The target is 50S ribosomal protein L29 from Parvularculaceae.

Target sequence: MTDRANAETVREKIAELSDLRLQALAFRVWRAARSKQKKQRSRAMRLAPLFRAELKSRRLVESPAAE

Starting nanobody, numbered sequentially along the chain: QVQLVESGGGLVQAGDSLRLSCAASGRTFSLYAMGWFRQALGKEREFVAVIGPLDGDTYYTDSVKGRFTISRDNAKNTVYLQMNSLKPEDTAVYYCARPNSYESPDPGDEGLYNYWGQGTQVTVSS

Here is the predicted structure of the unmutated complex.
């Protein structure tokens, strides 16, 4: 369980990441969300929206063209 | 626009090795995860492996762990799948894919992948 101060600190650290490290760490969160270990999976699920928000803010989540 | 082209498929015998390549177009290859999927005749397409951006952490479906290795060469915009100890069950068309986003937490969800190659056939005879 993460308190409010820890969540704000995590958002600030994510915002400081380069585009490349942001994508690499977002992938690790994505992979960890499939972990068989409950605590690792739960932490990843809490972090995922923070990473997704930052990726969208930087336009690193491309809108797919209709195929 | 991203284009993906697989190569290296073929007909081999059980126990053999084969290396697939996927050449990607575009300037931002290193920013994205790259995945391999496969589809056997009459079956749904299934996830095989994915490698993350940059130095690339990896994730594999259980049936290929220890036998298949995904890797990437960012300078060449290429992703590889080294397939060792091949079994007849590995027979399939193999597809390279690039995800569009991380909207679902499941990297094996093919719906996250918007760019697909045309596939390369791998046939493993007993």
């Amino acid at each position: 369980m993460t308190d409010r101060a820890n969540a704000e600190t995590v958002r600030e650290k994510i915002a400081e990441l380069s585009d490349l490290r942001l994508q690499a760490l977002a992938f690790r969160v994505w992979r960890a969300a499939r972990s068989k270990q409950k605590k690792q999976r739960s932490r990843a699920m809490r972090l995922a929206p923070l990473f997704r928000a930052e990726l969208k803010s930087r336009r690193l989540v491309e809108s797919p063209a209709a195929e | 626009q991203v284009q993906l082209v697989e190569s290296g498929g073929g007909l081999v015998q059980a126990g053999d090795s084969l290396r697939l390549s996927c050449a990607a177009s575009g300037r931002t290859f290193s920013l994205y995860a790259m995945g391999w999927f496969r589809q056997a005749l009459g079956k749904e397409r299934e996830f095989v492996a994915v490698i993350g951006p940059l130095d690339g952490d990896t994730y594999y479906t259980d049936s290929v762990k220890g036998r298949f290795t995904i890797s990437r060469d960012n300078a060449k915009n290429t992703v590889y799948l080294q397939m060792n100890s091949l079994k007849p069950e590995d027979t399939a068309v193999y597809y390279c894919a690039r995800p569009n986003s991380y909207e679902s937490p499941d990297p094996g969800d093919e719906g996250l992948y918007n760019y697909w190659g045309q596939g390369t056939q791998v046939t493993v005879s007993s």

All structures and binding effects described here are computed predictions, not experimental measurements.

## Step 1: binder position 98

The edit puts aspartate in place of Arg98, a CDR3 residue that forms a salt bridge with Glu62 in a target loop. The variant's predicted binding parallels that of the reference, the best design so far, which remains the starting nanobody. Asp98 makes no steady target contact. Since even a reversed charge is tolerated, the bridge probably contributes little.

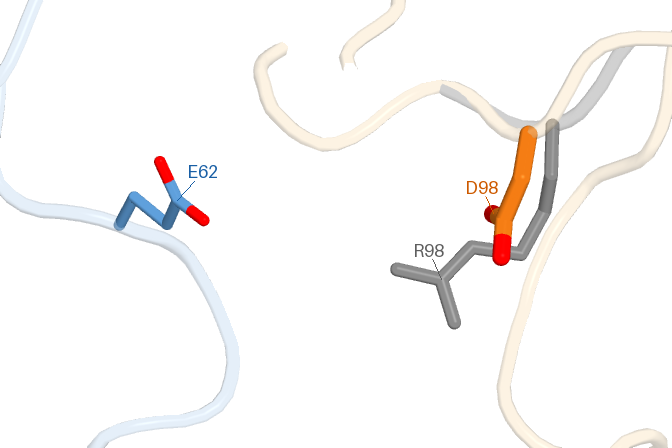
Aspartate in place of Arg98 near target Glu62, with the old side chain gray, the new one orange and the target blue. Dashes in these pictures mark polar contacts in a single prediction; the text goes by what most predictions agree on, which may be fewer bonds.

## Step 2: binder position 52

Tyrosine goes in place of Gly52, in CDR2, which only grazes the target's helical Phe27. One would expect this variant to bind more weakly than the reference, so the edit is dropped. The complex has no reliable pose. Glycine lacks a side chain, and there may be no room here for a ring.

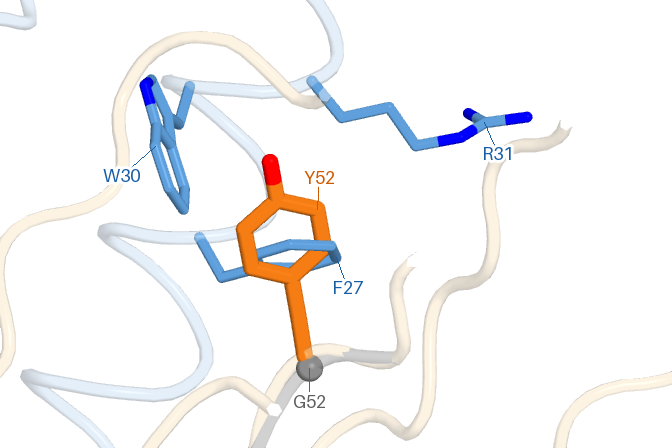
Tyrosine in place of Gly52, laid onto the earlier pose, with target Phe27, Trp30 and Arg31.

## Step 3: binder position 98

Serine in place of Arg98 substitutes a small, neutral group for the partner of target Glu62. Relative to the reference, the edit leaves the predicted association about the same, and it is not retained. Ser98 has no lasting target contact, while the binder's Asn100 gains packing against target Val61. The salt bridge again looks dispensable.

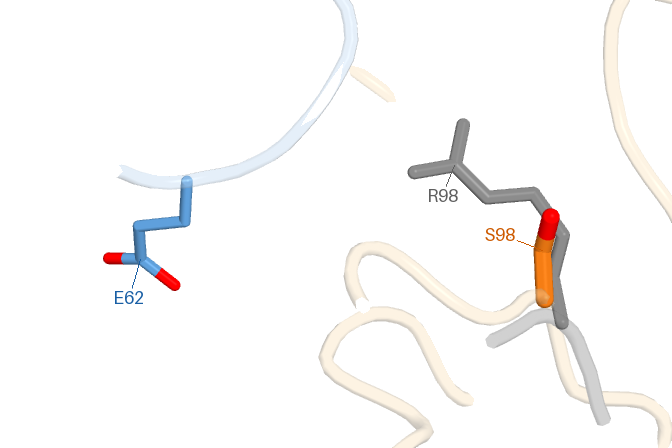
Serine in place of Arg98, with target Glu62.

## Step 4: binder position 52

Isoleucine in place of Gly52 brings a branched hydrocarbon to the point that brushes target Phe27. Owing to this edit, the modelled complex weakens, and glycine stays. No dependable pose emerges. Isoleucine ordinarily suits an aromatic neighbour, so space or backbone shape may matter more here than hydrophobicity.

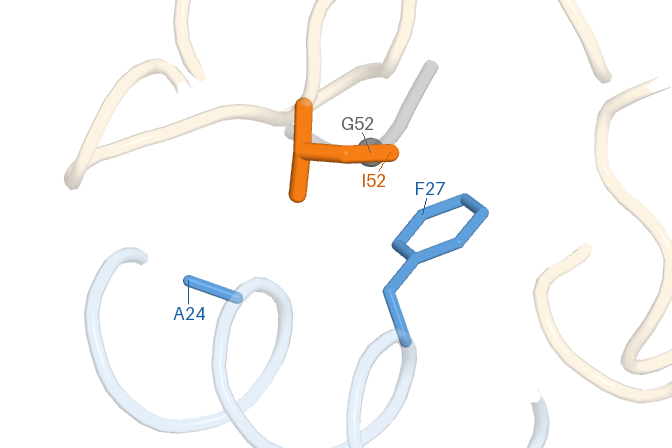
Isoleucine in place of Gly52, with target Ala24 and Phe27.

## Step 5: binder position 98

Lysine in place of Arg98 preserves the positive charge that pairs with target Glu62. The predicted verdict is an equivalent binder, and the reference stands. The pose is uncertain, so whether lysine keeps the bridge is unknown. Acidic, neutral and basic replacements have now fared alike, suggesting that charge matters little at this position.

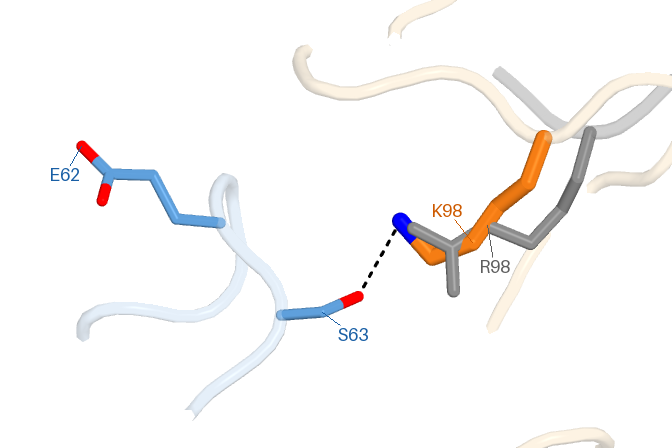
Lysine in place of Arg98, with target Glu62 and Ser63.

## Step 6: binder position 52

Lysine in place of Gly52 adds a long, flexible cation where the binder scarcely meets target Phe27. In predicted binding, the variant underperforms the reference and is set aside. Its placement is unresolved. Flexibility seems not to make up for added volume, and the target's nearby Arg28 and Arg31 may also repel the charge.

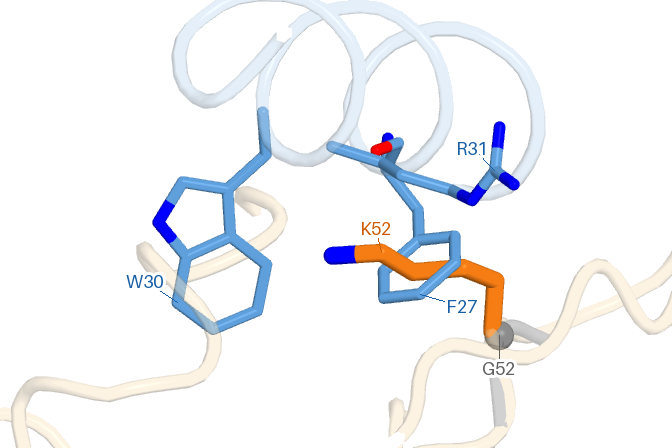
Lysine in place of Gly52, laid onto the earlier pose, with target Phe27, Trp30 and Arg31.

## Step 7: binder position 59

The edit is arginine in place of Tyr59, a CDR2 residue that lies against the target's helical Arg31 and Arg34 and hydrogen-bonds to the latter. The variant would be expected to hold the target less tightly than the reference, so tyrosine stays. No trustworthy pose is found. A neutral aromatic ring can lie comfortably against arginines, whereas another positive charge probably repels them.

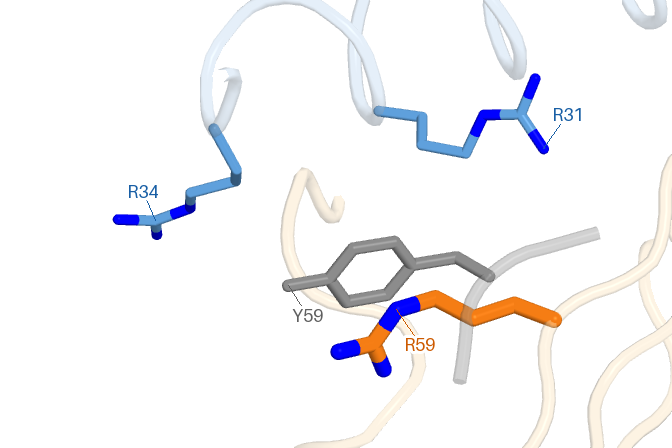
Arginine in place of Tyr59, with target Arg31 and Arg34.

## Step 8: binder position 52

Arginine in place of the binder's Gly52 introduces a flat, charged group near target Phe27, which glycine touches only lightly. Relative to the reference, this weakens the predicted association, and the edit is discarded. Arginine can stack on aromatic rings, but no reliable pose shows it doing so. Crowding remains the simplest inference.

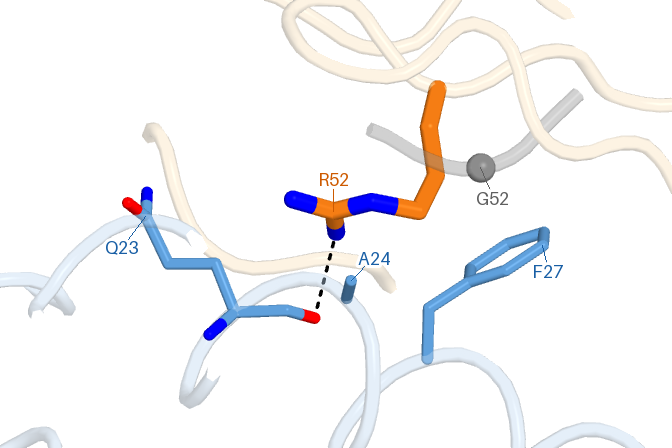
Arginine in place of Gly52, with target Gln23, Ala24 and Phe27.

## Step 9: binder position 103

Tyrosine goes in place of Glu103, a CDR3 residue resting against the target's helical Arg52. With this edit the computed complex weakens, and the reference is unchanged. The new contacts cannot be established. Losing a negative charge beside an arginine could be responsible, as could the bulk of the ring.

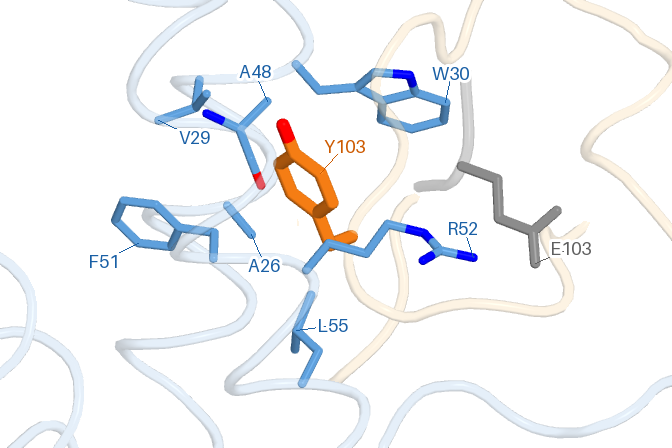
Tyrosine in place of Glu103, laid onto the earlier pose, with target residues including Trp30, Phe51 and Arg52.

## Step 10: binder position 105

The edit is leucine in place of Pro105, which sits in CDR3 against the target's helical Met45. The predicted verdict is an improved binder, and this variant becomes the reference. Leu105 keeps the Met45 contact and reaches target Ala33, while the binder's Leu54 gains contact with target Ala24. Leucine extends farther than proline and probably fills this nonpolar patch more completely.

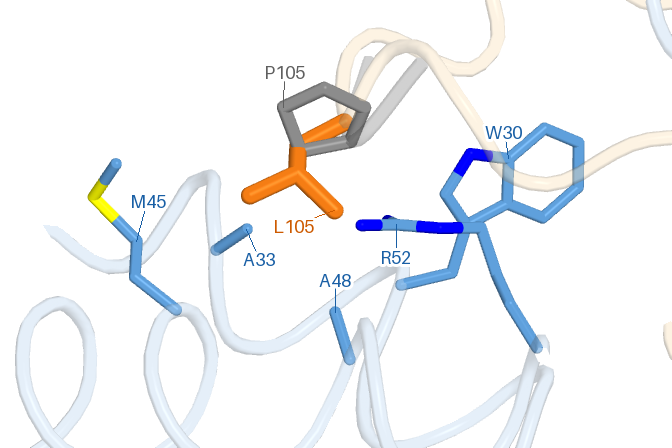
Leucine in place of Pro105, with target Trp30, Ala33, Met45, Ala48 and Arg52.

## Step 11: binder position 58

Leucine goes in place of Thr58, a CDR2 residue in marginal contact with target Arg31. The variant's predicted binding matches that of the reference, which keeps its threonine. Leu58 is just as peripheral to Arg31. The side chain probably points away from the target, giving extra hydrocarbon nothing to cover.

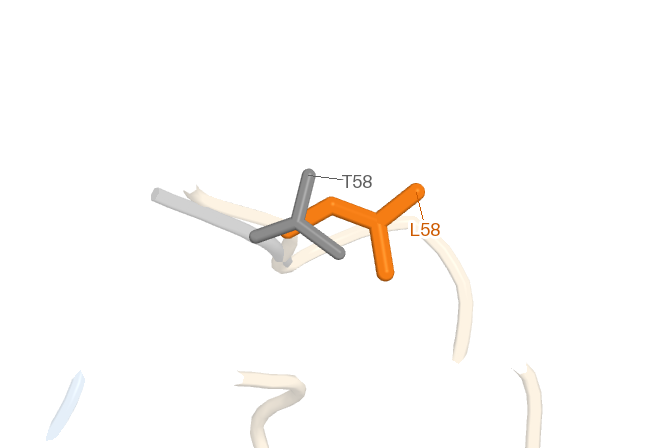
Leucine in place of Thr58, with no target residue close enough to be drawn.

## Step 12: binder position 52

Leucine in place of Gly52 offers another aliphatic shape at the glancing contact with target Phe27. One would expect far weaker binding than with the reference, and the edit is abandoned. The pose is again in doubt. Leucine branches farther from the backbone than isoleucine, yet apparently the site accommodates neither.

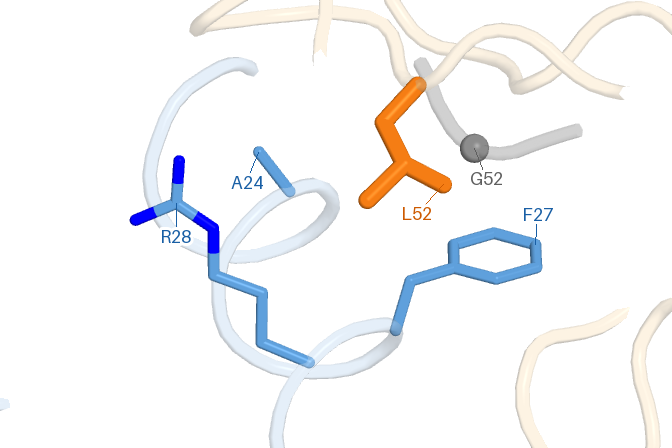
Leucine in place of Gly52, with target Ala24, Phe27 and Arg28.

## Step 13: binder position 107

Isoleucine goes in place of Pro107, a CDR3 residue lying against target Trp30 and Arg34. Relative to the reference, the edit greatly strengthens the predicted association, and it is carried forward alongside Leu105.

Ile107 packs against target Phe27. The binder's Tyr102 exchanges target Ala26 for Val61, and Leu105 gains target Trp30. Meanwhile the binder's Leu112 loses Trp30, and its Glu103 loses a salt bridge with target Arg52. Replacing the rigid proline may let the loop settle around the target's aromatic rings, with the improved packing outweighing these losses.

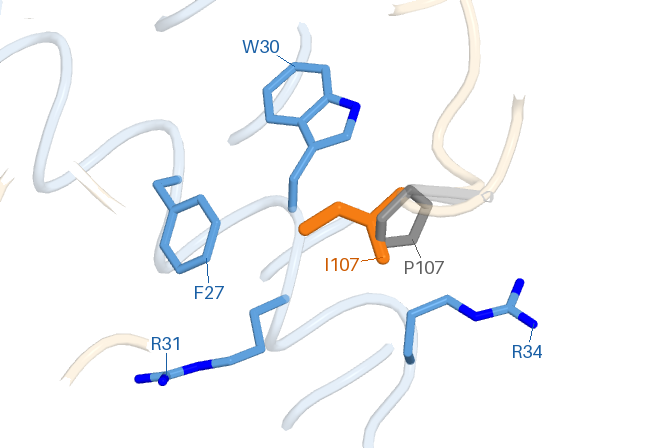
Isoleucine in place of Pro107, with target Phe27, Trp30, Arg31 and Arg34.

## Step 14: binder position 102

The edit is leucine in place of Tyr102, in CDR3, whose side chain meets target Trp30, Leu55 and Val61 while its backbone hydrogen-bonds to target Arg52. Owing to this edit, the modelled complex weakens sharply, so tyrosine is retained. No clear pose results. Leucine is hydrophobic but probably lacks the reach and flat face needed to span these residues.

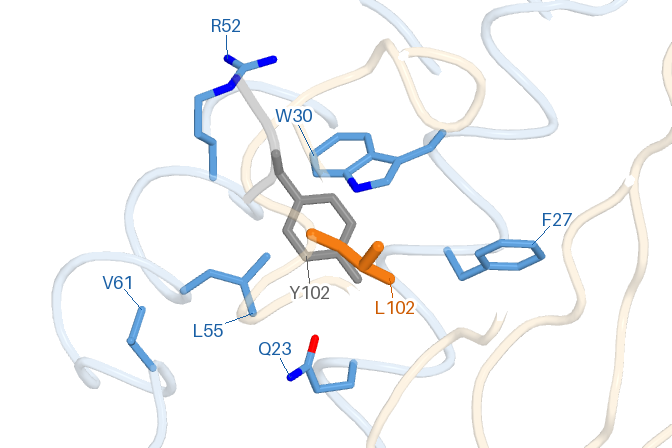
Leucine in place of Tyr102, with target residues including Trp30, Arg52, Leu55 and Val61.

## Step 15: binder position 107

Asparagine in place of Ile107 puts an amide where hydrocarbon rests on target Phe27. The predicted verdict is a severely impaired binder, and isoleucine stays. The variant has no dependable pose. Asparagine also frees the loop from proline, so that freedom alone seems insufficient to explain isoleucine's advantage: a nonpolar side chain appears to matter.

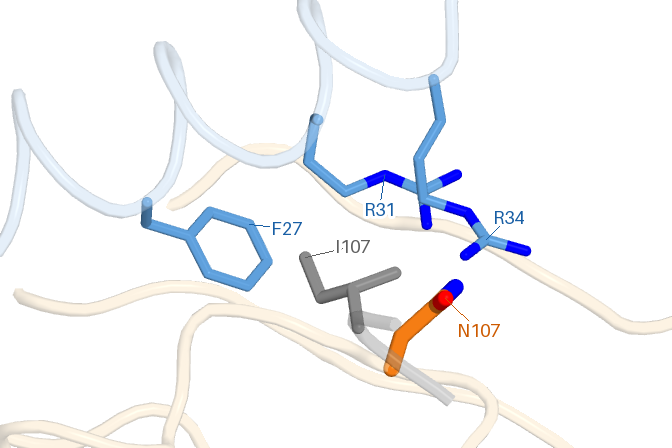
Asparagine in place of Ile107, with target Phe27, Arg31 and Arg34.

## Step 16: binder position 104

Tyrosine goes in place of Ser104, a CDR3 residue whose backbone hydrogen-bonds to target Trp30. The variant's predicted binding falls far below that of the reference, which stands. Its pose is unsettled. Tyrosine could make the same backbone bond in principle, but its ring may keep the loop from approaching closely enough.

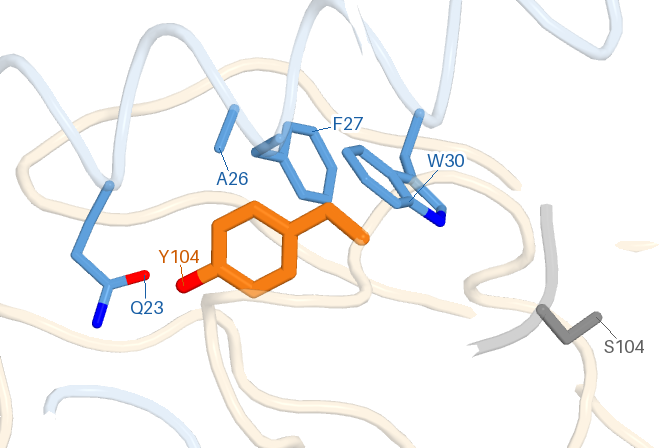
Tyrosine in place of Ser104, laid onto the earlier pose, with target Gln23, Ala26, Phe27 and Trp30.

## Step 17: binder position 52

Serine in place of Gly52 makes only a small addition where the binder skims target Phe27. One would expect the variant to bind less tightly than the reference, and it is not kept.

Ser52 packs against Phe27, but the binder's Pro53 loses that ring and its Asp57 loses packing on target Arg28. The binder's Pro53 and Leu54 gain target Leu20, and its Asp55 forms a salt bridge with Arg28. These gains leave the decline partly unexplained, though even a small side chain may push CDR2 out of its preferred fit.

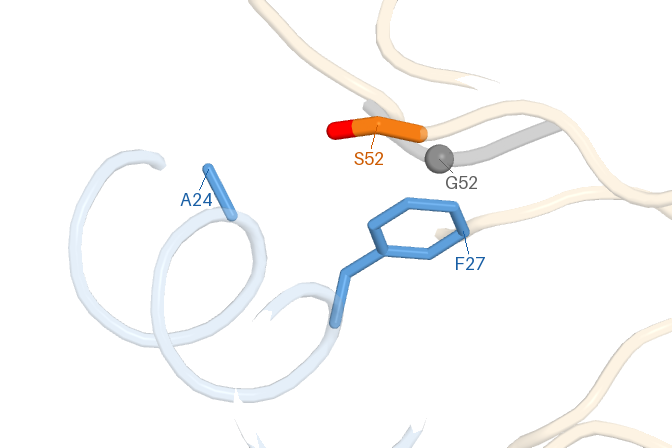
Serine in place of Gly52, with target Ala24 and Phe27.

## Step 18: binder position 52

Tryptophan in place of Gly52 sets the largest side chain at the faint contact with target Phe27. Relative to the reference, it greatly weakens the predicted association, and glycine remains. No reliable pose is obtained. Small, large, polar and nonpolar replacements all fare worse, which suggests a need for glycine's minimal size or its unusual backbone freedom.

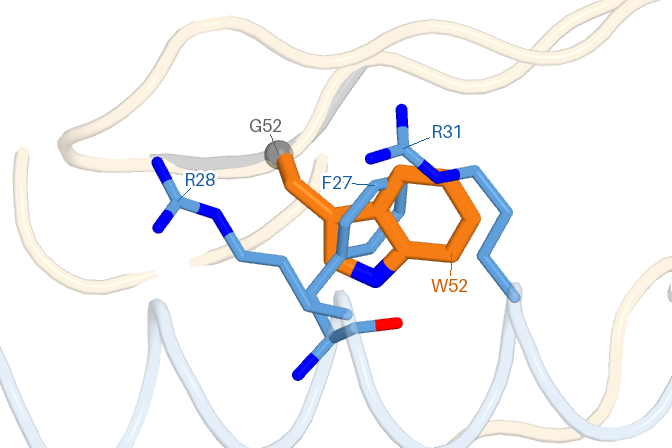
Tryptophan in place of Gly52, laid onto the earlier pose, with target Phe27, Arg28 and Arg31.

## Step 19: binder position 101

The edit is phenylalanine in place of Ser101, a CDR3 residue that hardly touches target Glu62. Owing to this edit, the modelled complex strengthens, and the variant becomes the reference.

Phe101 nestles against target Ala26, Phe27, Trp30 and Leu55, the patch Tyr102 occupied in the starting design. The binder's Tyr102 leaves Trp30 and gains target Ser63 and Pro64, while Leu54 gains target Leu20. The binder's Pro53 loses target Phe27, and Asn100 loses a backbone-to-backbone hydrogen bond with target Glu62. The likely benefit is a division of labour, with one ring covering the hydrophobic helical surface and the other the target's loop.

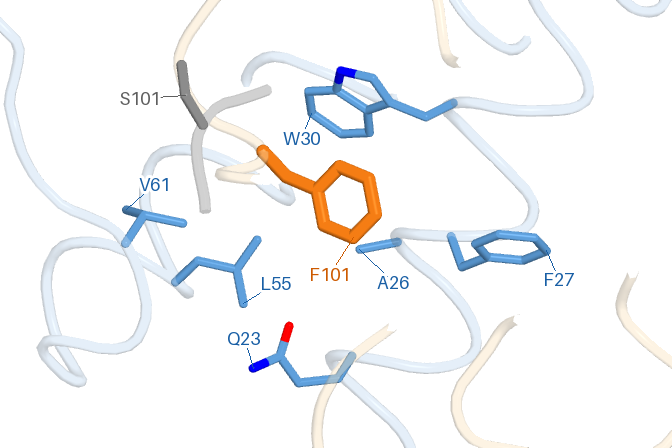
Phenylalanine in place of Ser101, with the old binder laid onto the new pose and target residues including Ala26, Phe27, Trp30 and Leu55.

## The resulting design

The best design overall carries phenylalanine in place of Ser101, leucine in place of Pro105 and isoleucine in place of Pro107. It is predicted to bind far better than the starting nanobody, with a confidently modelled interface.

Final sequence: QVQLVESGGGLVQAGDSLRLSCAASGRTFSLYAMGWFRQALGKEREFVAVIGPLDGDTYYTDSVKGRFTISRDNAKNTVYLQMNSLKPEDTAVYYCARPNFYESLDIGDEGLYNYWGQGTQVTVSS

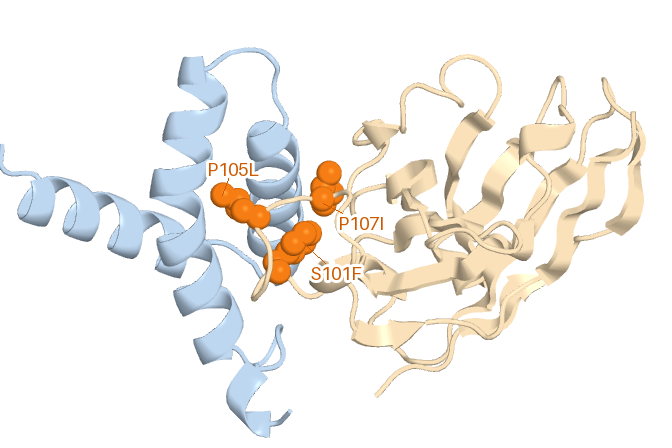
The whole final complex, with the target pale blue, the binder pale orange and the side chains that differ from the start as orange spheres.

## What the target wants

The predictions favor nonpolar CDR3 side chains gathered around target Phe27 and Trp30. In the final model, the binder's Phe101 covers both rings, Ile107 lies against both and against target Arg31 and Arg34, and Leu105 links target Trp30 to Ala33, Met45 and Ala48. Binder position 102 prefers tyrosine to leucine, at least before Phe101 is added.

The target's arginines are met by aromatic or acidic partners. The binder's Tyr59 engages Arg31 and Arg34, while Asp57, never edited, forms salt bridges with Arg28 and Arg31, and Asp106, also unedited, pairs with Arg34.

Binder positions 98 and 58 seem indifferent to the replacements tried. Elsewhere, the predictions favor keeping Gly52, Glu103 and a small residue at 104, and avoiding any side chain at 52, a positive charge at 59, tyrosine at 103 or 104, and a polar residue at 107.